# Editing a minibinder against dihydrofolate reductase

The binder covers a patch of dihydrofolate reductase, from an uncultured bacterium, where hydrophobic side chains lie between polar, charged loops. The 93-residue minibinder meets it mainly through helices 3 and 4 and nearby loops. All structures and binding outcomes here are computed, not measured.

Target sequence: MTMISLVAALSANRVIGKDNAMPWHIPEELQLFKSITMGKPIIMGRKTFDAIGRRLLPGRSTIVLTQDQNLHGAGFEIAHSVEEALRLAGDVPEVMVVGGAGIYAQFLPLAHRMYLSFIPQQYDGDAFFPEFAAEEWRKVSEQEHGKFTAVVLEHIQ

Starting binder: DEIDEDAIRALARELFRAVRAEMATGDDSDFKAVVRDHAGLFGGLDVDEVADAFLAQAPDVYPDVDPGDGEPTEEQLDKFVRRLITVLSFQAI

## 1. F90L + Q91E

What F90L + Q91E produces is far weaker predicted binding. In binder helix 4, Leu90 keeps the phenylalanine's contacts with target Met22, Leu30 and Ile52, while Glu91 only grazes target Arg55, against which Gln91 rested. Leucine may fill the hydrophobic site less well, but neither edit is tested alone.

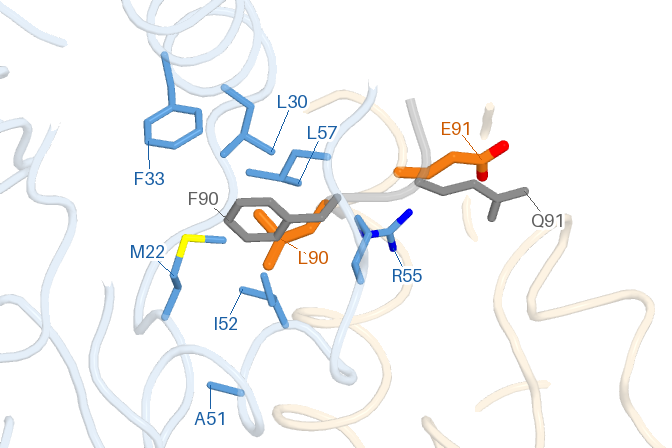
F90L + Q91E near target Met22, Leu30, Ile52 and Arg55, with old side chains gray, new ones orange and target residues blue. Dashes in these pictures mark polar contacts in a single prediction; the text goes by what most predictions agree on, which may be fewer bonds.

## 2. L45A + R82Q + I93R

The modelled interaction of L45A + R82Q + I93R loses much strength against the starting design. Shortening binder Leu45 removes its contact with target Arg55, and neutral Gln82 cannot keep the salt bridge to target Asp19. At the binder's C-terminus, Arg93 gains a hydrogen bond to target Pro27's backbone but leaves target Phe33. Any of these losses could matter.

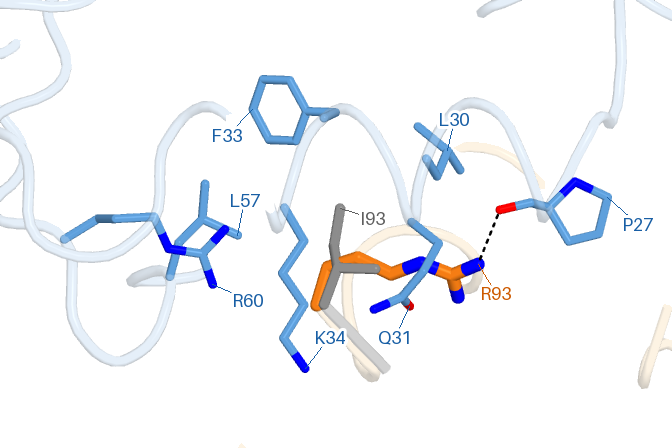
I93R near target Pro27, Leu30, Phe33 and Lys34.

## 3. L45Q + E49F + I93K

Think of L45Q + E49F + I93K as a large predicted downgrade. Binder Gln45 still lies against target Arg55, but Phe49 gives up the glutamate's salt bridge to target Arg54. Lys93 loses target Phe33 and Lys34, suggesting that a long, charged side chain suits this partly hydrophobic spot poorly.

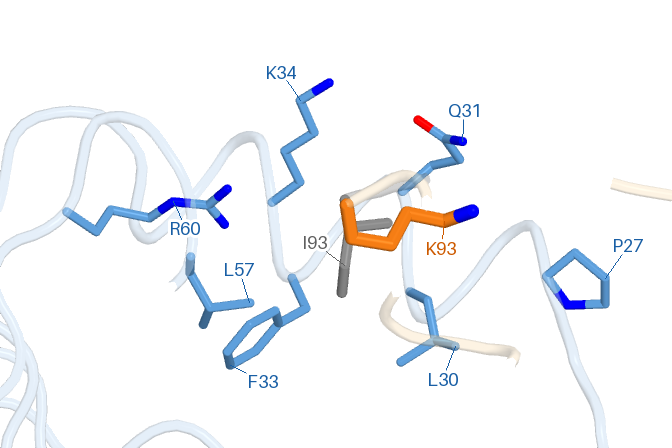
I93K near target Leu30, Gln31, Phe33 and Lys34.

## 4. I85S + F90E

The I85S + F90E variant looks like a far worse binder in the prediction, which cannot place it reliably on the target. Binder Ile85 had leaned on target His25, and Phe90 on Met22, Leu30 and Ile52. Burying a carboxylate among those three would be costly, though the smaller Ser85 may contribute too.

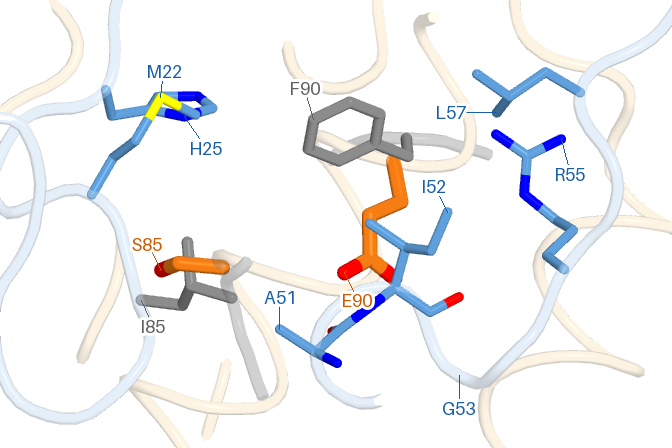
I85S + F90E near target Met22, His25 and Ile52.

## 5. K79N

Introducing K79N leaves predicted affinity about the same. Binder Asn79 hydrogen-bonds to target Asp19, which the lysine lay against, so a positive charge seems unnecessary here. The starting design remains the best so far.

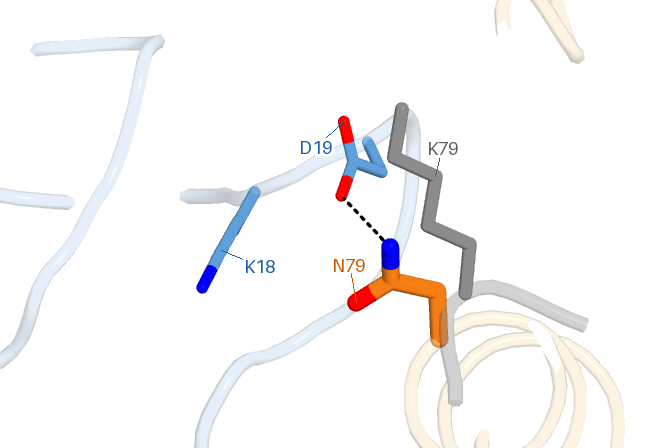
K79N near target Lys18 and Asp19.

## 6. Q57K

What Q57K produces is essentially unaltered predicted binding. Gln57, in a binder loop, hydrogen-bonded to target Asn20 and the backbone of Asp50, whereas Lys57 finds no lasting partner. Those bonds apparently add little, perhaps because water competes for them. The edit is not kept.

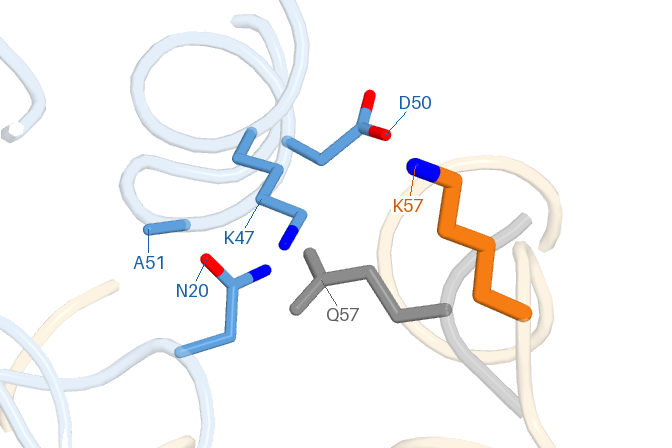
Q57K near target Asn20 and Asp50.

## 7. Q91A

The modelled interaction of Q91A gains strength over the starting design. Binder position 91 trades side-chain packing against target Arg55 for a hydrogen bond from its backbone. Binder Gly44 also gains a backbone bond to Arg55, and Phe90 reaches target Phe33. The smaller residue plausibly lets helix 4 settle closer. This becomes the best design so far.

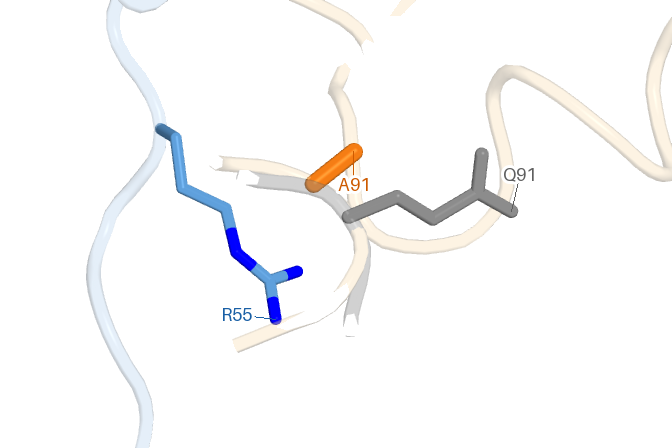
Q91A beside target Arg55.

## 8. A56S + Q57N

Think of A56S + Q57N as a predicted downgrade from the Q91A design. Binder Ser56 adds a hydrogen bond to target Arg54, which alanine only brushed, but the shorter Asn57 loses target Asn20 and Asp50. Binder Ile3 also leaves target His25. Since losing Gln57's bonds was tolerated earlier, the cause is unclear.

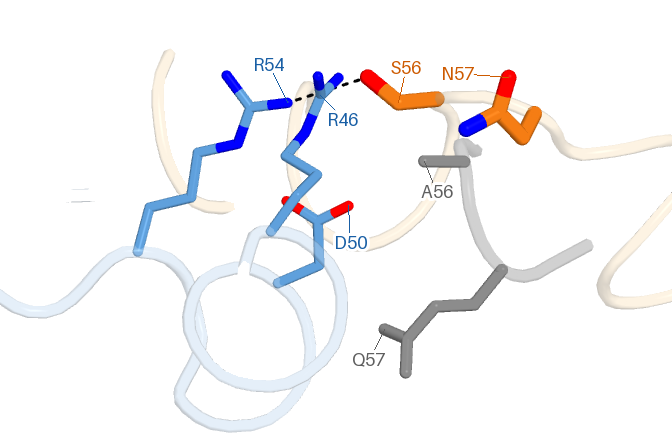
A56S + Q57N near target Arg46, Asp50 and Arg54, with the old binder laid onto the new pose.

## 9. E49F + K79R + F90Y

The E49F + K79R + F90Y variant looks like a worse predicted binder than the best design so far. Binder Phe49 lies against target Arg54 and Leu56 without the salt bridge, while Arg79 and Tyr90 keep their predecessors' contacts. Binder Gly44 loses its bond to target Arg55. Tyrosine's hydroxyl may be unwelcome in a hydrophobic site, but its effect is not isolated.

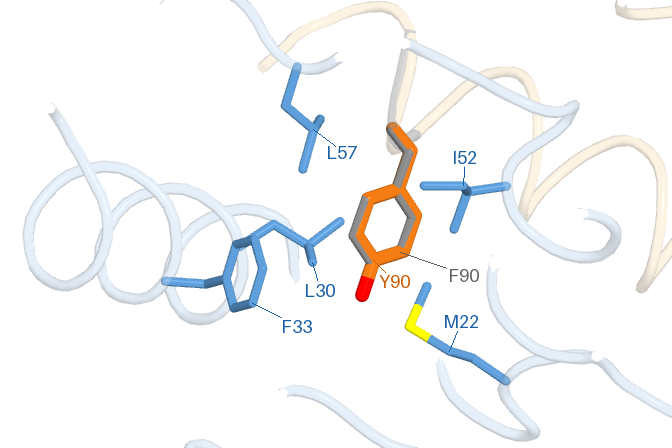
F90Y among target Met22, Leu30, Phe33 and Ile52.

## 10. I93V

Introducing I93V lowers predicted affinity. Binder Val93 still touches target Leu30, Phe33 and Lys34 and bonds to Arg60 through its backbone. However, binder Phe90 loses target Phe33 and Gly44 loses Arg55, despite new hydrogen bonds elsewhere. Isoleucine's extra carbon seems to help seat this end of the binder.

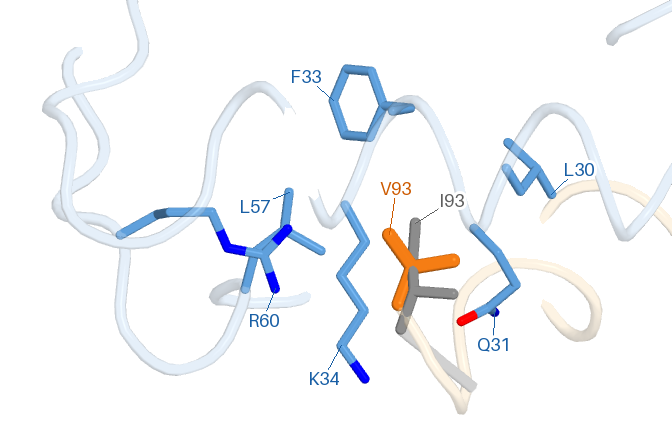
I93V near target Leu30, Phe33, Lys34 and Arg60.

## 11. A91L + I93V

What A91L + I93V produces is weaker predicted binding. Binder Leu91 adds packing against target Arg55, and Val93 adds a backbone bond to it, but binder Gly44 and Leu45 both lose that arginine. Leucine may crowd them out, although I93V alone was already unfavorable.

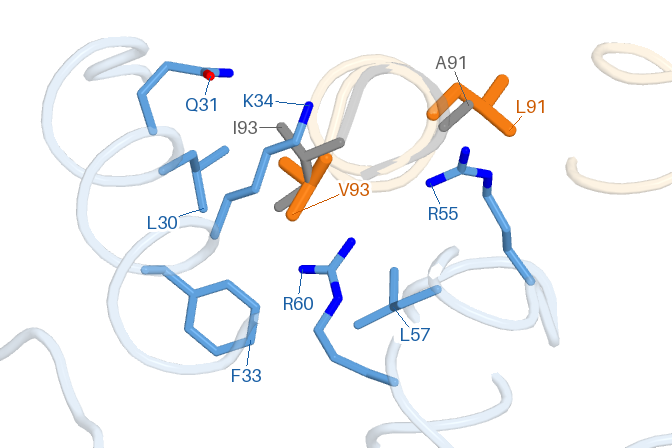
A91L + I93V near target Leu30, Phe33 and Arg55.

## 12. D1P + I3F

The modelled interaction of D1P + I3F roughly keeps the strength of the best design so far. At the binder's N-terminus, Pro1 replaces a salt bridge to target Lys147 with a backbone bond to His25, and Phe3 rests on His25 as isoleucine did. The changes may balance out, and neither is kept here.

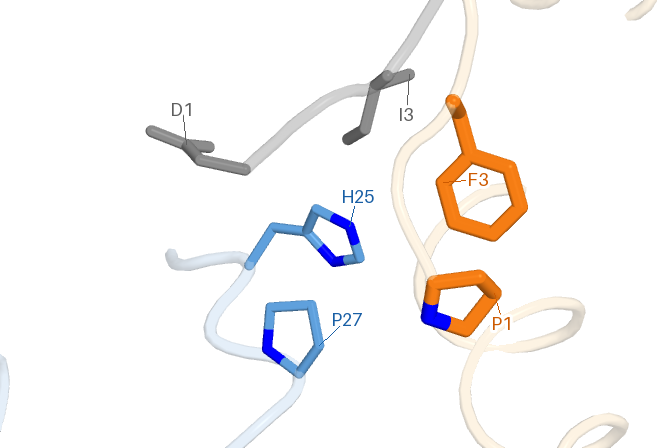
D1P + I3F near target His25 and Pro27, with the old binder laid onto the new pose.

## 13. E49A + Q57N

Think of E49A + Q57N as a predicted upgrade. Binder Ala49 gives up the salt bridge to target Arg54, and Asn57 drops the bonds to target Asn20 and Asp50. Binder Asp52 now rests against Arg54, as it also did in design 8, so the contacts do not readily explain the gain. Both edits join Q91A in the best design so far.

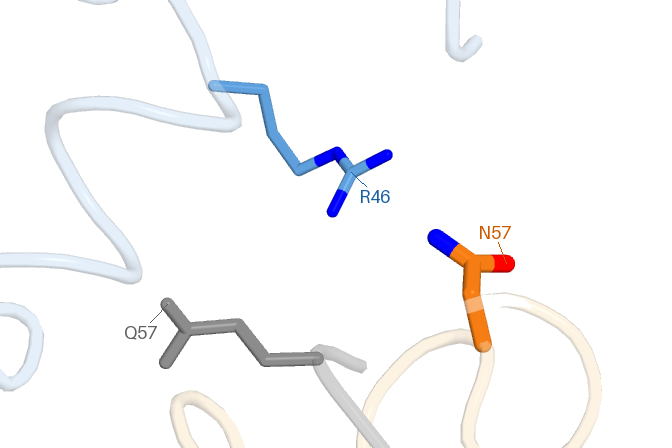
Q57N near target Arg46, with the old binder laid onto the new pose.

## 14. A49I + S89A

The A49I + S89A variant looks like a far worse predicted binder than design 13. Binder Ile49 presses on target Arg54, which alanine only skimmed. Ala89 lacks the hydroxyl that bonds to target His25 in some earlier designs, though Ser89 made only light contact here. Bulk at 49 or the missing hydroxyl could be responsible.

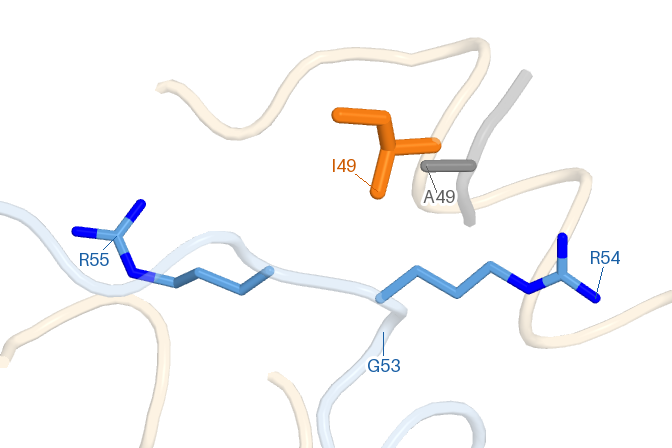
A49I near target Gly53, Arg54 and Arg55.

## 15. A53E + V87I

Introducing A53E + V87I sharply lowers predicted affinity. Ala53, in binder helix 3, sat against target Asp50, Gly53 and Arg54, but Glu53 holds no stable contact. Binder Ile87 keeps target Gly53 and adds Ile52. Binder Leu45 and Asp52 lose their target arginines, suggesting that this side of the binder shifts.

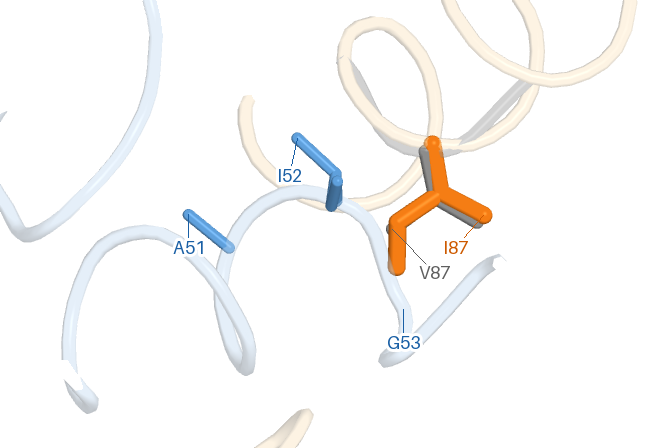
V87I near target Ala51, Ile52 and Gly53.

## 16. A53E

What A53E produces on its own is weaker predicted binding. Binder Glu53 again has no stable partner, and Leu45 and Asp52 again lose target Arg55 and Arg54. Glutamate is probably too large for this close approach, and target Asp50 may repel it. It accounts for at least part of the previous loss.

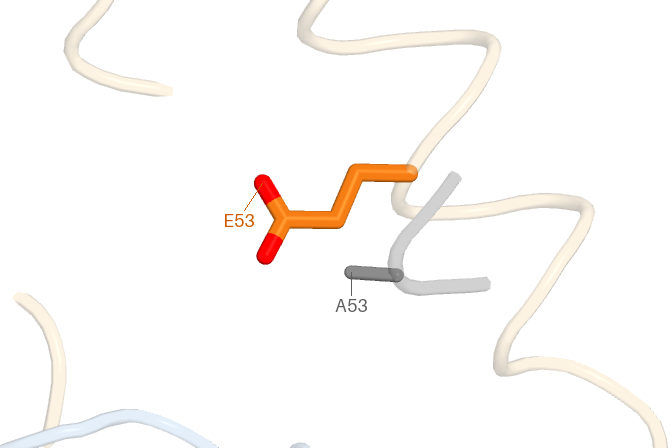
A53E with the old binder laid onto the new pose and no target residue close enough to draw.

## 17. I3F + A53G + V87I

The modelled interaction of I3F + A53G + V87I gains strength over the best design so far. Binder Phe3 and Ile87 keep their predecessors' contacts with target His25 and Gly53, and binder Asp1 gains a backbone bond to His25. Binder Gly53 only brushes target Asp50 and Arg54, perhaps leaving room for a closer fit. No edit can take sole credit, and all three are kept.

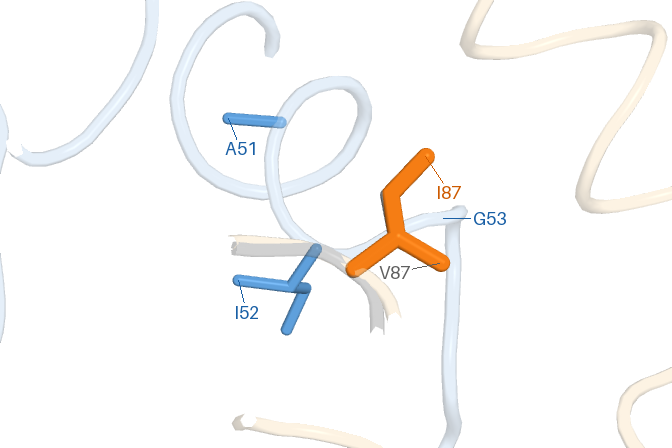
V87I beside target Ala51, Ile52 and Gly53.

## What the predictions favor

Design 17 is the best overall, carrying I3F + E49A + A53G + Q57N + V87I + Q91A. It is predicted to bind far better than the start, with a confidently modelled interface.

Final binder: DEFDEDAIRALARELFRAVRAEMATGDDSDFKAVVRDHAGLFGGLDVDAVADGFLANAPDVYPDVDPGDGEPTEEQLDKFVRRLITILSFAAI

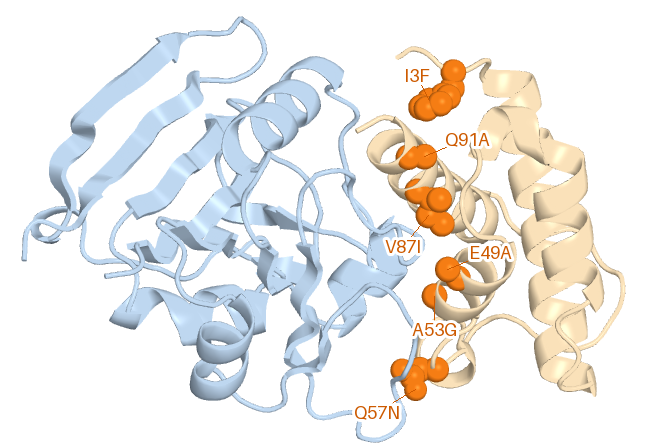
The final complex, with the target pale blue, the binder pale orange and side chains that differ from the start as orange spheres.

The predictions favor a hydrophobic anchor at the binder's C-terminal end: Phe90 against target Met22, Leu30, Phe33 and Ile52, and Ile93 against Leu30, Phe33 and Lys34. Backbone bonds from binder positions 90, 91 and 93 hold target Arg55 and Arg60. Around this anchor, binder Phe3, Ile85 and Ser89 meet target His25, Leu45 rests on Arg55, Ile87 covers Gly53, and Arg82 pairs with Asp19.

Facing the target's stretch from Asp50 to Arg55, the favored designs have small residues at binder positions 49, 53 and 91, while positions 57 and 79 tolerate some polar swaps. Avoid glutamate at 53 and valine at 93, each unfavorable alone. Replacing Phe90, putting a charged side chain at 93 or a bulky hydrophobe at 49 also looks risky, though that evidence comes only from combined edits.